User: My target is a DUF2141 domain-containing protein from an unclassified Sphingomonas, possibly just one domain of it.

Target sequence: MFAAATCLATPAIAADGGTVEITVTNVRSDAGAIMVQLCDRAHFLGKCAIGSHAPAQKGSVTVTFHNVPPGDYAALAFHDANGDGALNRWLGIPKEDFGLSGLKGLPLRPPRFKDSVFTHGAADQKMAVKLGNYFG

Starting minibinder: GEEEWWLIGAEDPYRIYARFDKRRRELVVELAEGGRVIARITITRNSYRPSTSDRRLIRRILRAVERHFYRHRPFQ

Computed backbone of the complex, before any changes:
Amino acid sequence: MFAAATCLATPAIAADGGTVEITVTNVRSDAGAIMVQLCDRAHFLGKCAIGSHAPAQKGSVTVTFHNVPPGDYAALAFHDANGDGALNRWLGIPKEDFGLSGLKGLPLRPPRFKDSVFTHGAADQKMAVKLGNYFG
Amino acid sequence: GEEEWWLIGAEDPYRIYARFDKRRRELVVELAEGGRVIARITITRNSYRPSTSDRRLIRRILRAVERHFYRHRPFQ
């Protein structure tokens, strides 16, 4: 038994916070994988400490993160269709489909953490990230 | 919105604006001087078409596009 006290809930259940379930929508093919990161403000648009992936499935794909530490995050997803683990670009412009939490489309203005941020605590949490592409 | 012009580069006397043309699946980029458009590049998924043969203007526009997207690229 690893519950610290019977009535205080087990540390293994609530050690780092609740679950974050990200449903990635507008997936256009079964090729490759859907990559998802949960990024705090300091690592926004960089290499984030929390990341996962799942095989791509046309329509939508769900990626679940367990025991996510409480805090403020932005979720970012992209469709790694060729399986190389990187978001491919043309003239600096992302060529692969991607999306950010809180956004309905891909604006030309620079992404800002405050436009994508959500707060995570002890409760399980679900949200969607819609993929888009600058070239349609 | 996603179809409005956005300033992506500013270096006096030039201003560089971009807009998506969703119908044509193109990024349209215009370089202006004194409020007047003097060059345009239309960028598609695989190519680009300049309105000018002036290589200095073309290079300036393409650099502004690259800087705009690289400064704020996901999964860096």

How does this 76-residue design sit?

Model: Every structure and binding outcome here is computed, not measured. The binder mainly engages the target's loops. Its helix lays F69 against target G92, I93, P94, L108 and Y134. Binder I43 meets target L91 and F135, while the neighbouring T44 and R45 make backbone hydrogen bonds to target W90. In the binder's tail, P74 and F75 reach the target's strands around L76.

User: Each round is compared with the incumbent, the best design so far. What does W6V do?

Model: W6V is a better predicted binder and becomes the incumbent. On the binder's first strand, valine keeps tryptophan's contacts with target L108 and R109 but gives up P110. Binder E4 gains a salt bridge to target R109, so the smaller side chain may let that charge pair form.

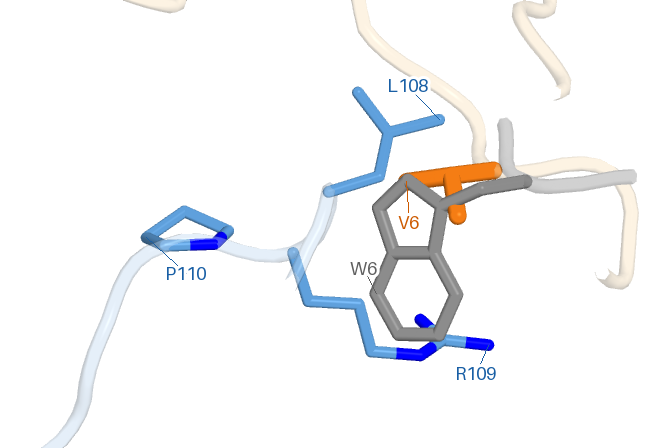
W6V beside target L108, R109 and P110, with the old side chain gray, the new one orange and target residues blue. Throughout, dashed lines are the polar contacts of just the one model drawn; some don't hold up in repeat predictions, and the text doesn't count them.

User: What about N46D/P74F?

Model: The pair gives a better predicted binder, and both mutations carry forward. Binder N46 only grazes target W90, whereas aspartate forms a salt bridge with K95. In the tail, proline touches target L76, while phenylalanine settles among L45, L87, P94, F98 and P111 and bonds backbone to backbone with L45. Both the charge pairing and the hydrophobic burial could contribute.

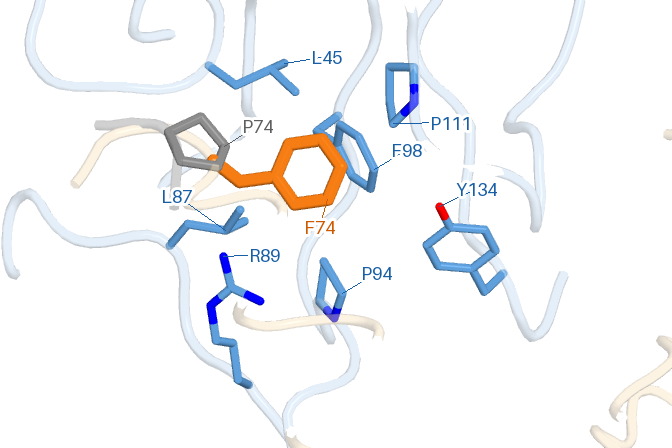
P74F among target L45, L87, P94, F98 and P111.

User: And I43W/F69W/F75E?

Model: This is a far poorer predicted binder, with no reliable placement on the target. In the incumbent, all three binder positions make hydrophobic contacts, F75 with target L76, A77 and F78 among others. The tryptophans may crowd their sites and glutamate may resist burial, but the effects cannot be separated.

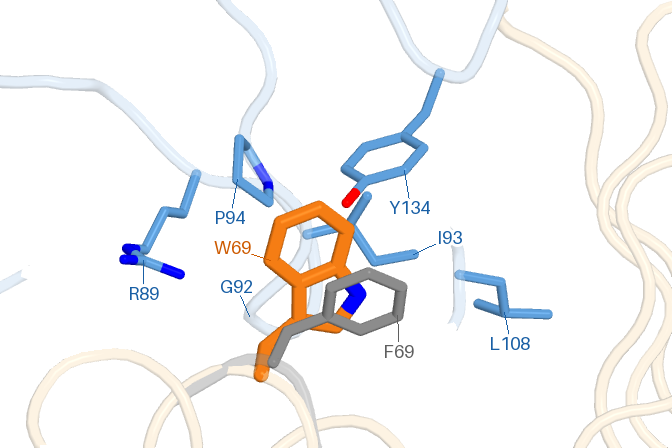
F69W laid onto the earlier design's pose, near target G92, I93, P94 and Y134.

User: How does I43L fare alone?

Model: It makes a poorer predicted binder. From the binder's fourth strand, isoleucine touches target L91, I93 and F135. Leucine meets W90 instead, and binder T44 and R45 lose their backbone hydrogen bonds to that residue. The two side chains are isomers, so shape appears to matter beyond hydrophobicity.

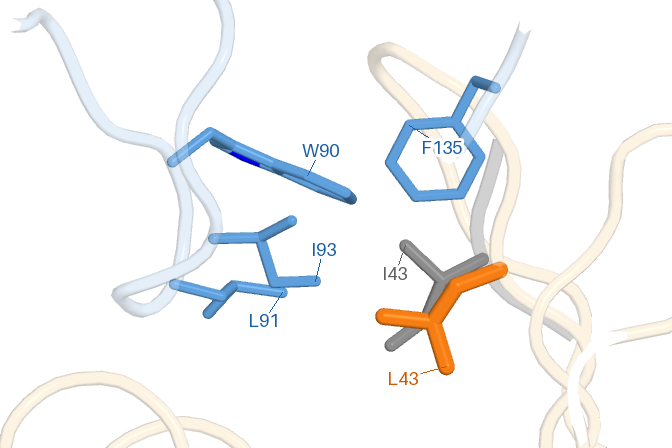
I43L beside target W90, L91, I93 and F135.

User: What happens with I43Y/Y70W?

Model: The result is a poorer predicted binder. Tyrosine keeps isoleucine's partners and adds target W90, yet the same backbone hydrogen bonds disappear. On the binder's helix, W70 retains target R89 but loses G92. The echo of I43L suggests a disturbed strand, though Y70W may share the cost.

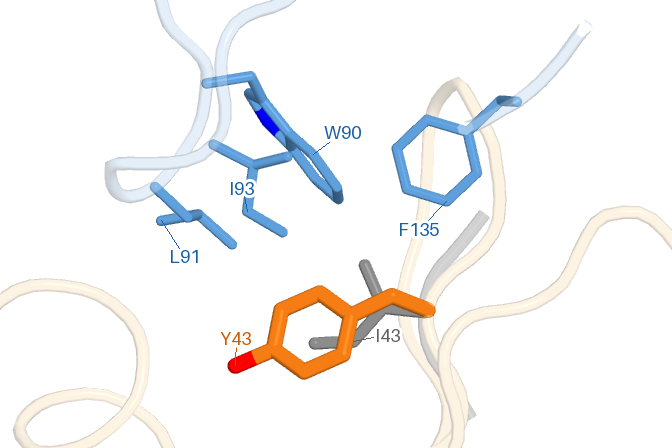
I43Y with target W90, L91, I93 and F135.

User: And E66I/R73F?

Model: A much poorer predicted binder comes out. Helix position 66 touches target L91 either way. Binder R73 merely brushes the target, while phenylalanine reaches target P107 and P111 and makes a backbone hydrogen bond to R89. However, binder F74 loses target L87 and F98, and the D46 salt bridge goes. The new ring may pull the tail out of place.

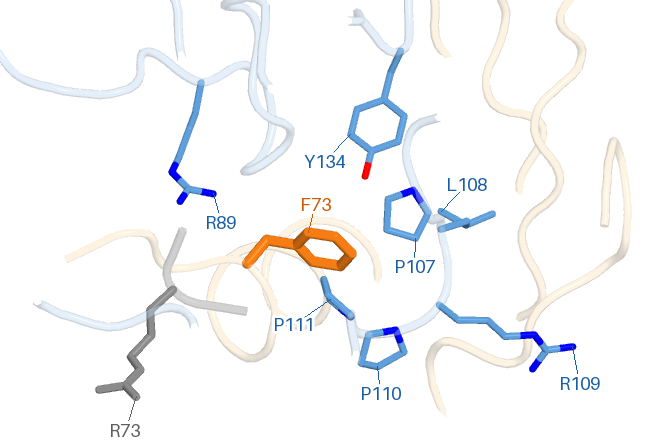
R73F near target R89, P107 and P111.

User: What does E66V/F74W give?

Model: It is a far poorer predicted binder. Valine still touches target L91. Binder W74 gains target L76 and L100 but loses L87, P94 and the backbone bond to L45. The larger ring may seat badly, although this round and the previous one also both replace binder E66 with a branched residue less suited to a helix.

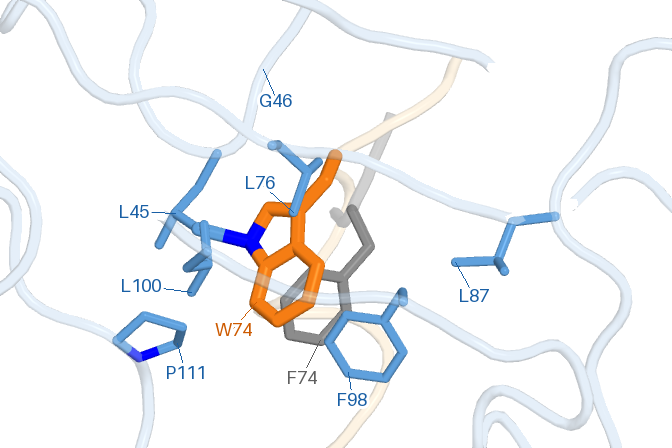
F74W among target L45, L76, L87, F98 and L100.

User: How about E4R/F20R?

Model: These make a poorer predicted binder. On the binder's second strand, R20 keeps phenylalanine's contacts with target L108 and Y134 and adds a hydrogen bond to the L106 backbone. Reversing the charge at binder position 4 removes the salt bridge to target R109, a plausible cost that this pair does not isolate.

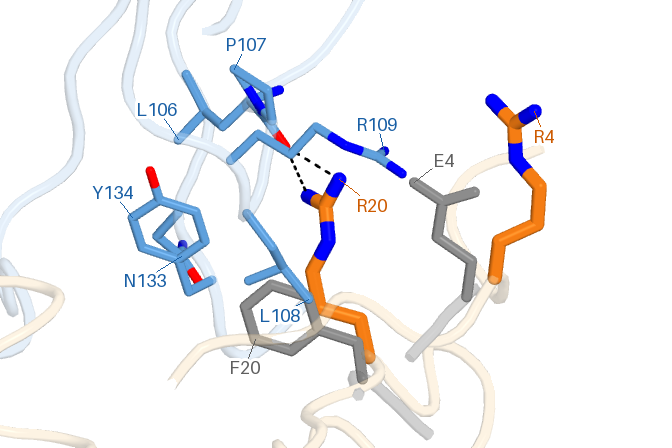
F20R and E4R near target L106, L108, R109 and Y134.

User: What about F69E?

Model: F69E is a far poorer predicted binder, and the complex no longer has a trustworthy arrangement. The binder's phenylalanine lies between target G92, I93 and P94 on one loop and L108 and Y134 on others. Glutamate probably fails to fill that largely nonpolar space and pays to bury its charge.

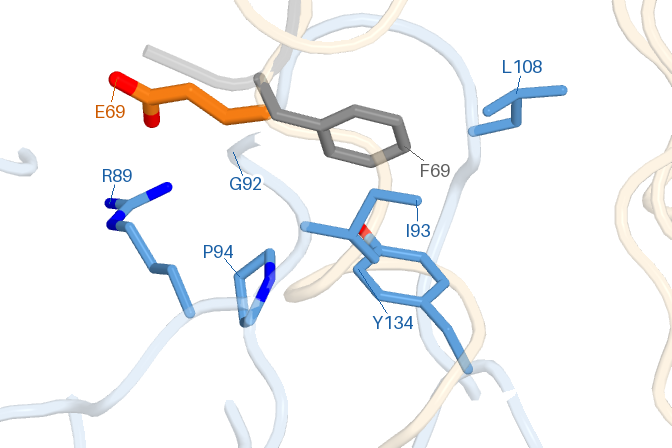
F69E superimposed on the earlier design's pose, beside target I93, P94, L108 and Y134.

User: And E2D?

Model: Predicted binding is essentially unchanged, so the incumbent stays. Neither acid, near the binder's N-terminus, makes lasting contact with the target.

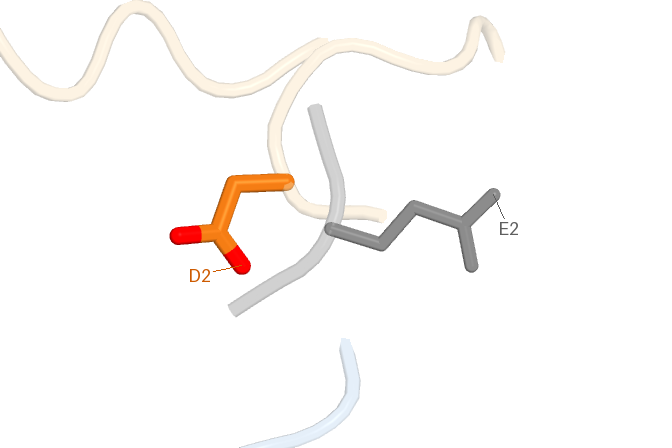
E2D, with no target residue near enough to draw.

User: What does E2D/Y70R/H72M do?

Model: It yields a better predicted binder, and all three mutations enter the incumbent. Binder R70 keeps tyrosine's contact with target G92, though it brings a positive charge near R89. Binder M72 keeps histidine's backbone bond to target R89 and its contact with P111, but drops P110. Binder F75 gains a backbone bond to target G46, so the tail may sit better. Since E2D alone is neutral, the gain probably comes from one or both of the others.

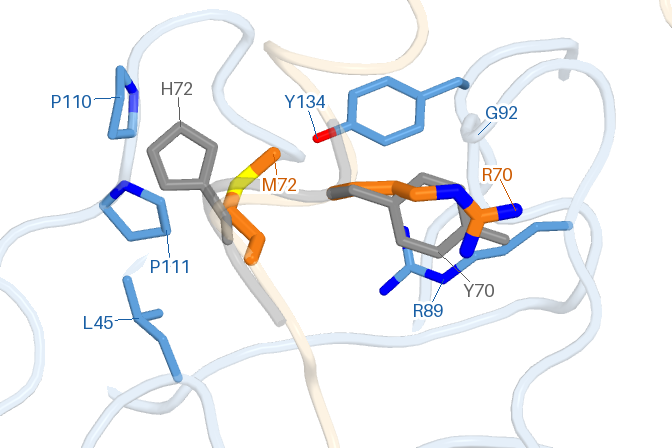
H72M and Y70R near target R89, G92, P110 and P111.

User: How does T42I fare?

Model: It is a comparable predicted binder and is not kept. Although it adjoins binder I43, position 42 has no persistent target partner as either threonine or isoleucine.

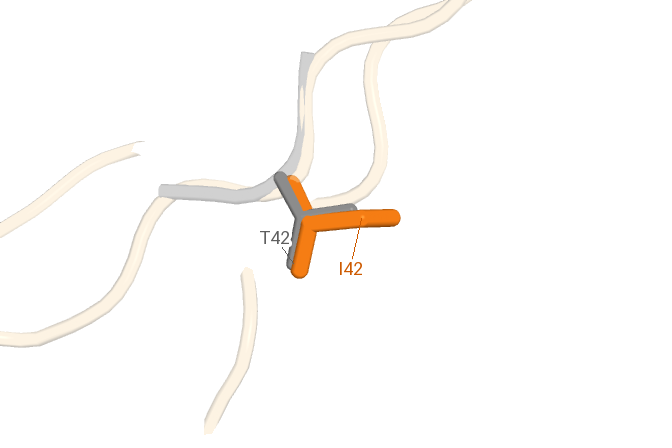
T42I, with no target residue within drawing range.

User: And R19Y/I43W/E66I?

Model: Together they give a much poorer predicted binder. Binder position 19 only skims target L108 either way, and I66 still meets L91. Binder W43 adds target W90 to isoleucine's partners, while binder R70 loses G92. The contacts explain little of so large a drop, though positions 43 and 66 both feature in earlier losses.

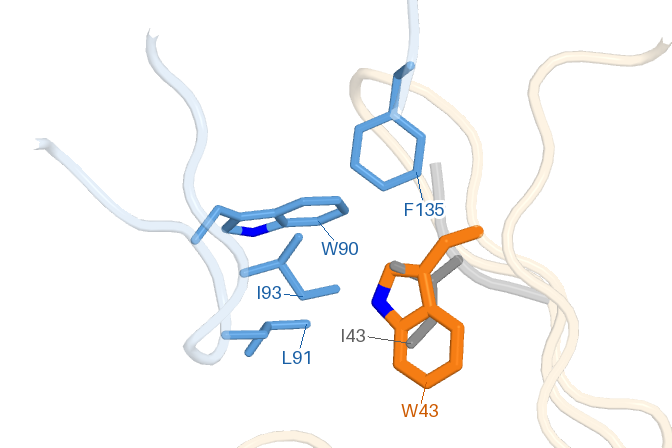
I43W against target W90, L91, I93 and F135.

User: What about E4D/F20Y/F69I?

Model: That is a far poorer predicted binder, without a dependable docking position. Aspartate shortens the binder's reach toward target R109, tyrosine adds a hydroxyl near Y134, and isoleucine removes the ring lying among the target's loops. Given F69E, I suspect the lost ring, but nothing isolates it here.

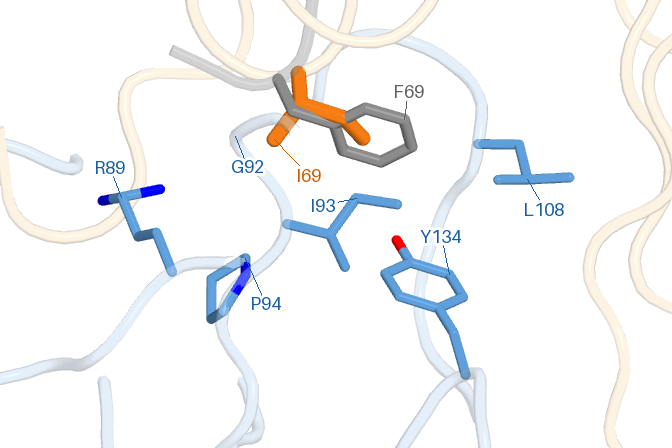
F69I near target G92, I93, P94, L108 and Y134.

User: And V6I/F75M?

Model: This one is a poorer predicted binder. Binder I6 touches target L108 and R109 just as valine does. Binder M75 keeps target Q37, L76 and F78 but trades A77 for M35, and the binder's helix loses contacts with target L91 and G92. A flexible methionine may anchor the tail less well than a ring, though V6I could contribute.

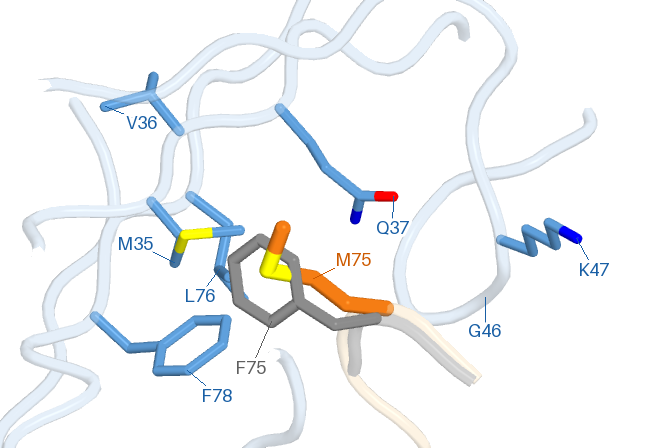
F75M beside target M35, Q37, L76 and F78.

User: What does R25A do?

Model: Predicted binding stays about level, and the incumbent remains. Alanine on the binder's third strand still touches target F135, so arginine's length and charge seem dispensable. Binder R70 loses its contact with target G92, at no evident cost.

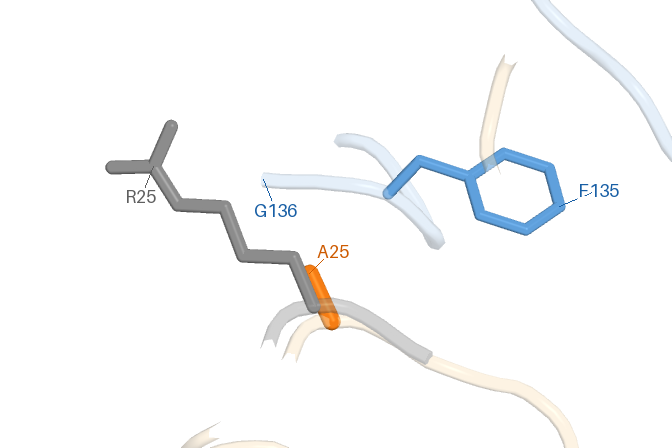
R25A next to target F135 and G136.

User: How about R45Q/Y48I/R73N?

Model: The combination is a poorer predicted binder. Binder Q45 still touches target F135 and removes a positive charge near R28, but loses arginine's hydrogen bonds with W90, F135 and G136. Binder I48 keeps target W90 and adds L91, while binder N73 keeps a backbone bond to target L45 but loses G46. The missing hydrogen bonds are a likely, unproven cause.

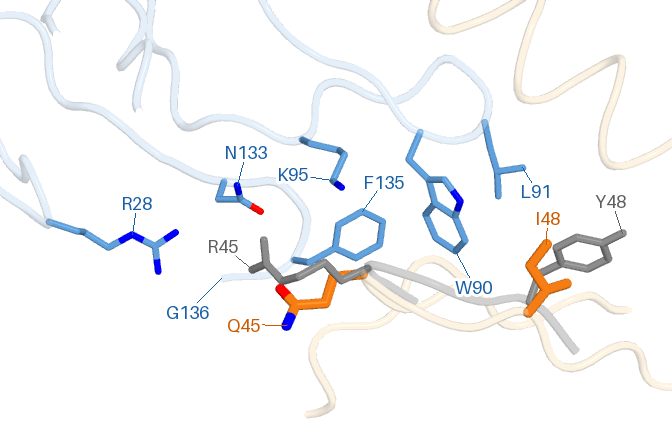
R45Q and Y48I near target R28, W90, L91, F135 and G136.

User: And D12G?

Model: It is neither a better nor a poorer predicted binder to any clear degree, and is not kept. This binder loop position has no stable target contact with either residue.

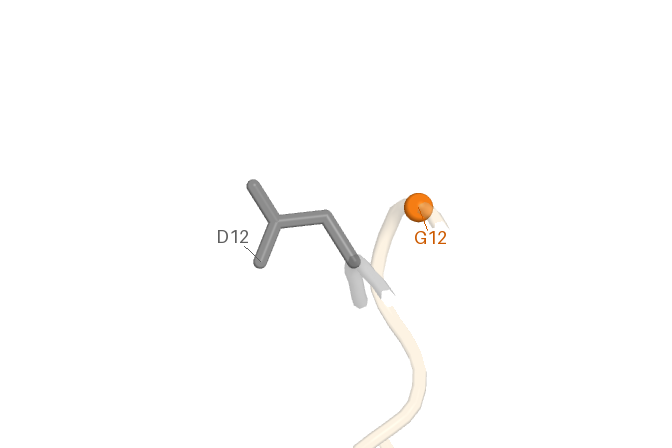
D12G, with no target residue close enough to show.

User: Which design is best overall, and what does this target want?

Model: The best carries E2D/W6V/N46D/Y70R/H72M/P74F. It is a far better predicted binder than the start, with a confidently modelled interface.

Final sequence: GDEEWVLIGAEDPYRIYARFDKRRRELVVELAEGGRVIARITITRDSYRPSTSDRRLIRRILRAVERHFRRMRFFQ

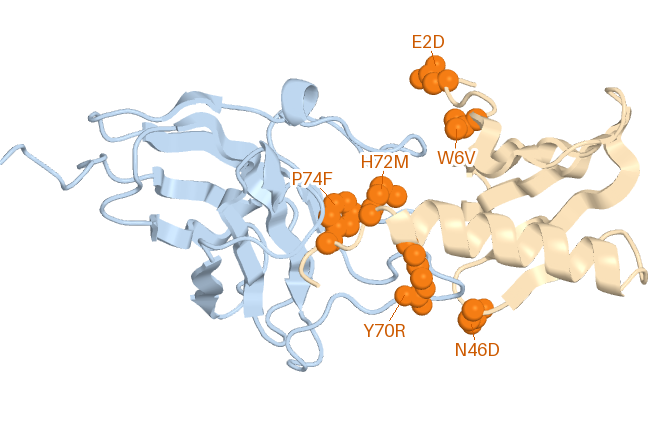
The final complex, with the target pale blue, the binder pale orange and side chains that differ from the start as orange spheres.

The predictions favor phenylalanine at binder position 69, among target I93, P94, L108 and Y134. They also favor it at 74, against target L45, L76, L87, F98 and L100, and at 75, against Q37, L76, A77 and F78, though those tail positions change only alongside others. Binder position 43 suits isoleucine, beside the backbone bonds to target W90, and R45 appears worth keeping for its bonds to the target's C-terminus.

At the edge, they favor a small valine at binder position 6, with E4 pairing with target R109. Binder D46, R70 and M72 arrive in improving combinations, but their individual value is uncertain, and the D46 salt bridge is absent from the final model. Binder positions 2, 12, 25 and 42 tolerate the changes tried.

The predictions argue against a charge at binder position 69 and leucine at 43. Less certainly, they disfavor large rings at 43, tryptophan at 69 or 74, and branched hydrophobic residues at 66.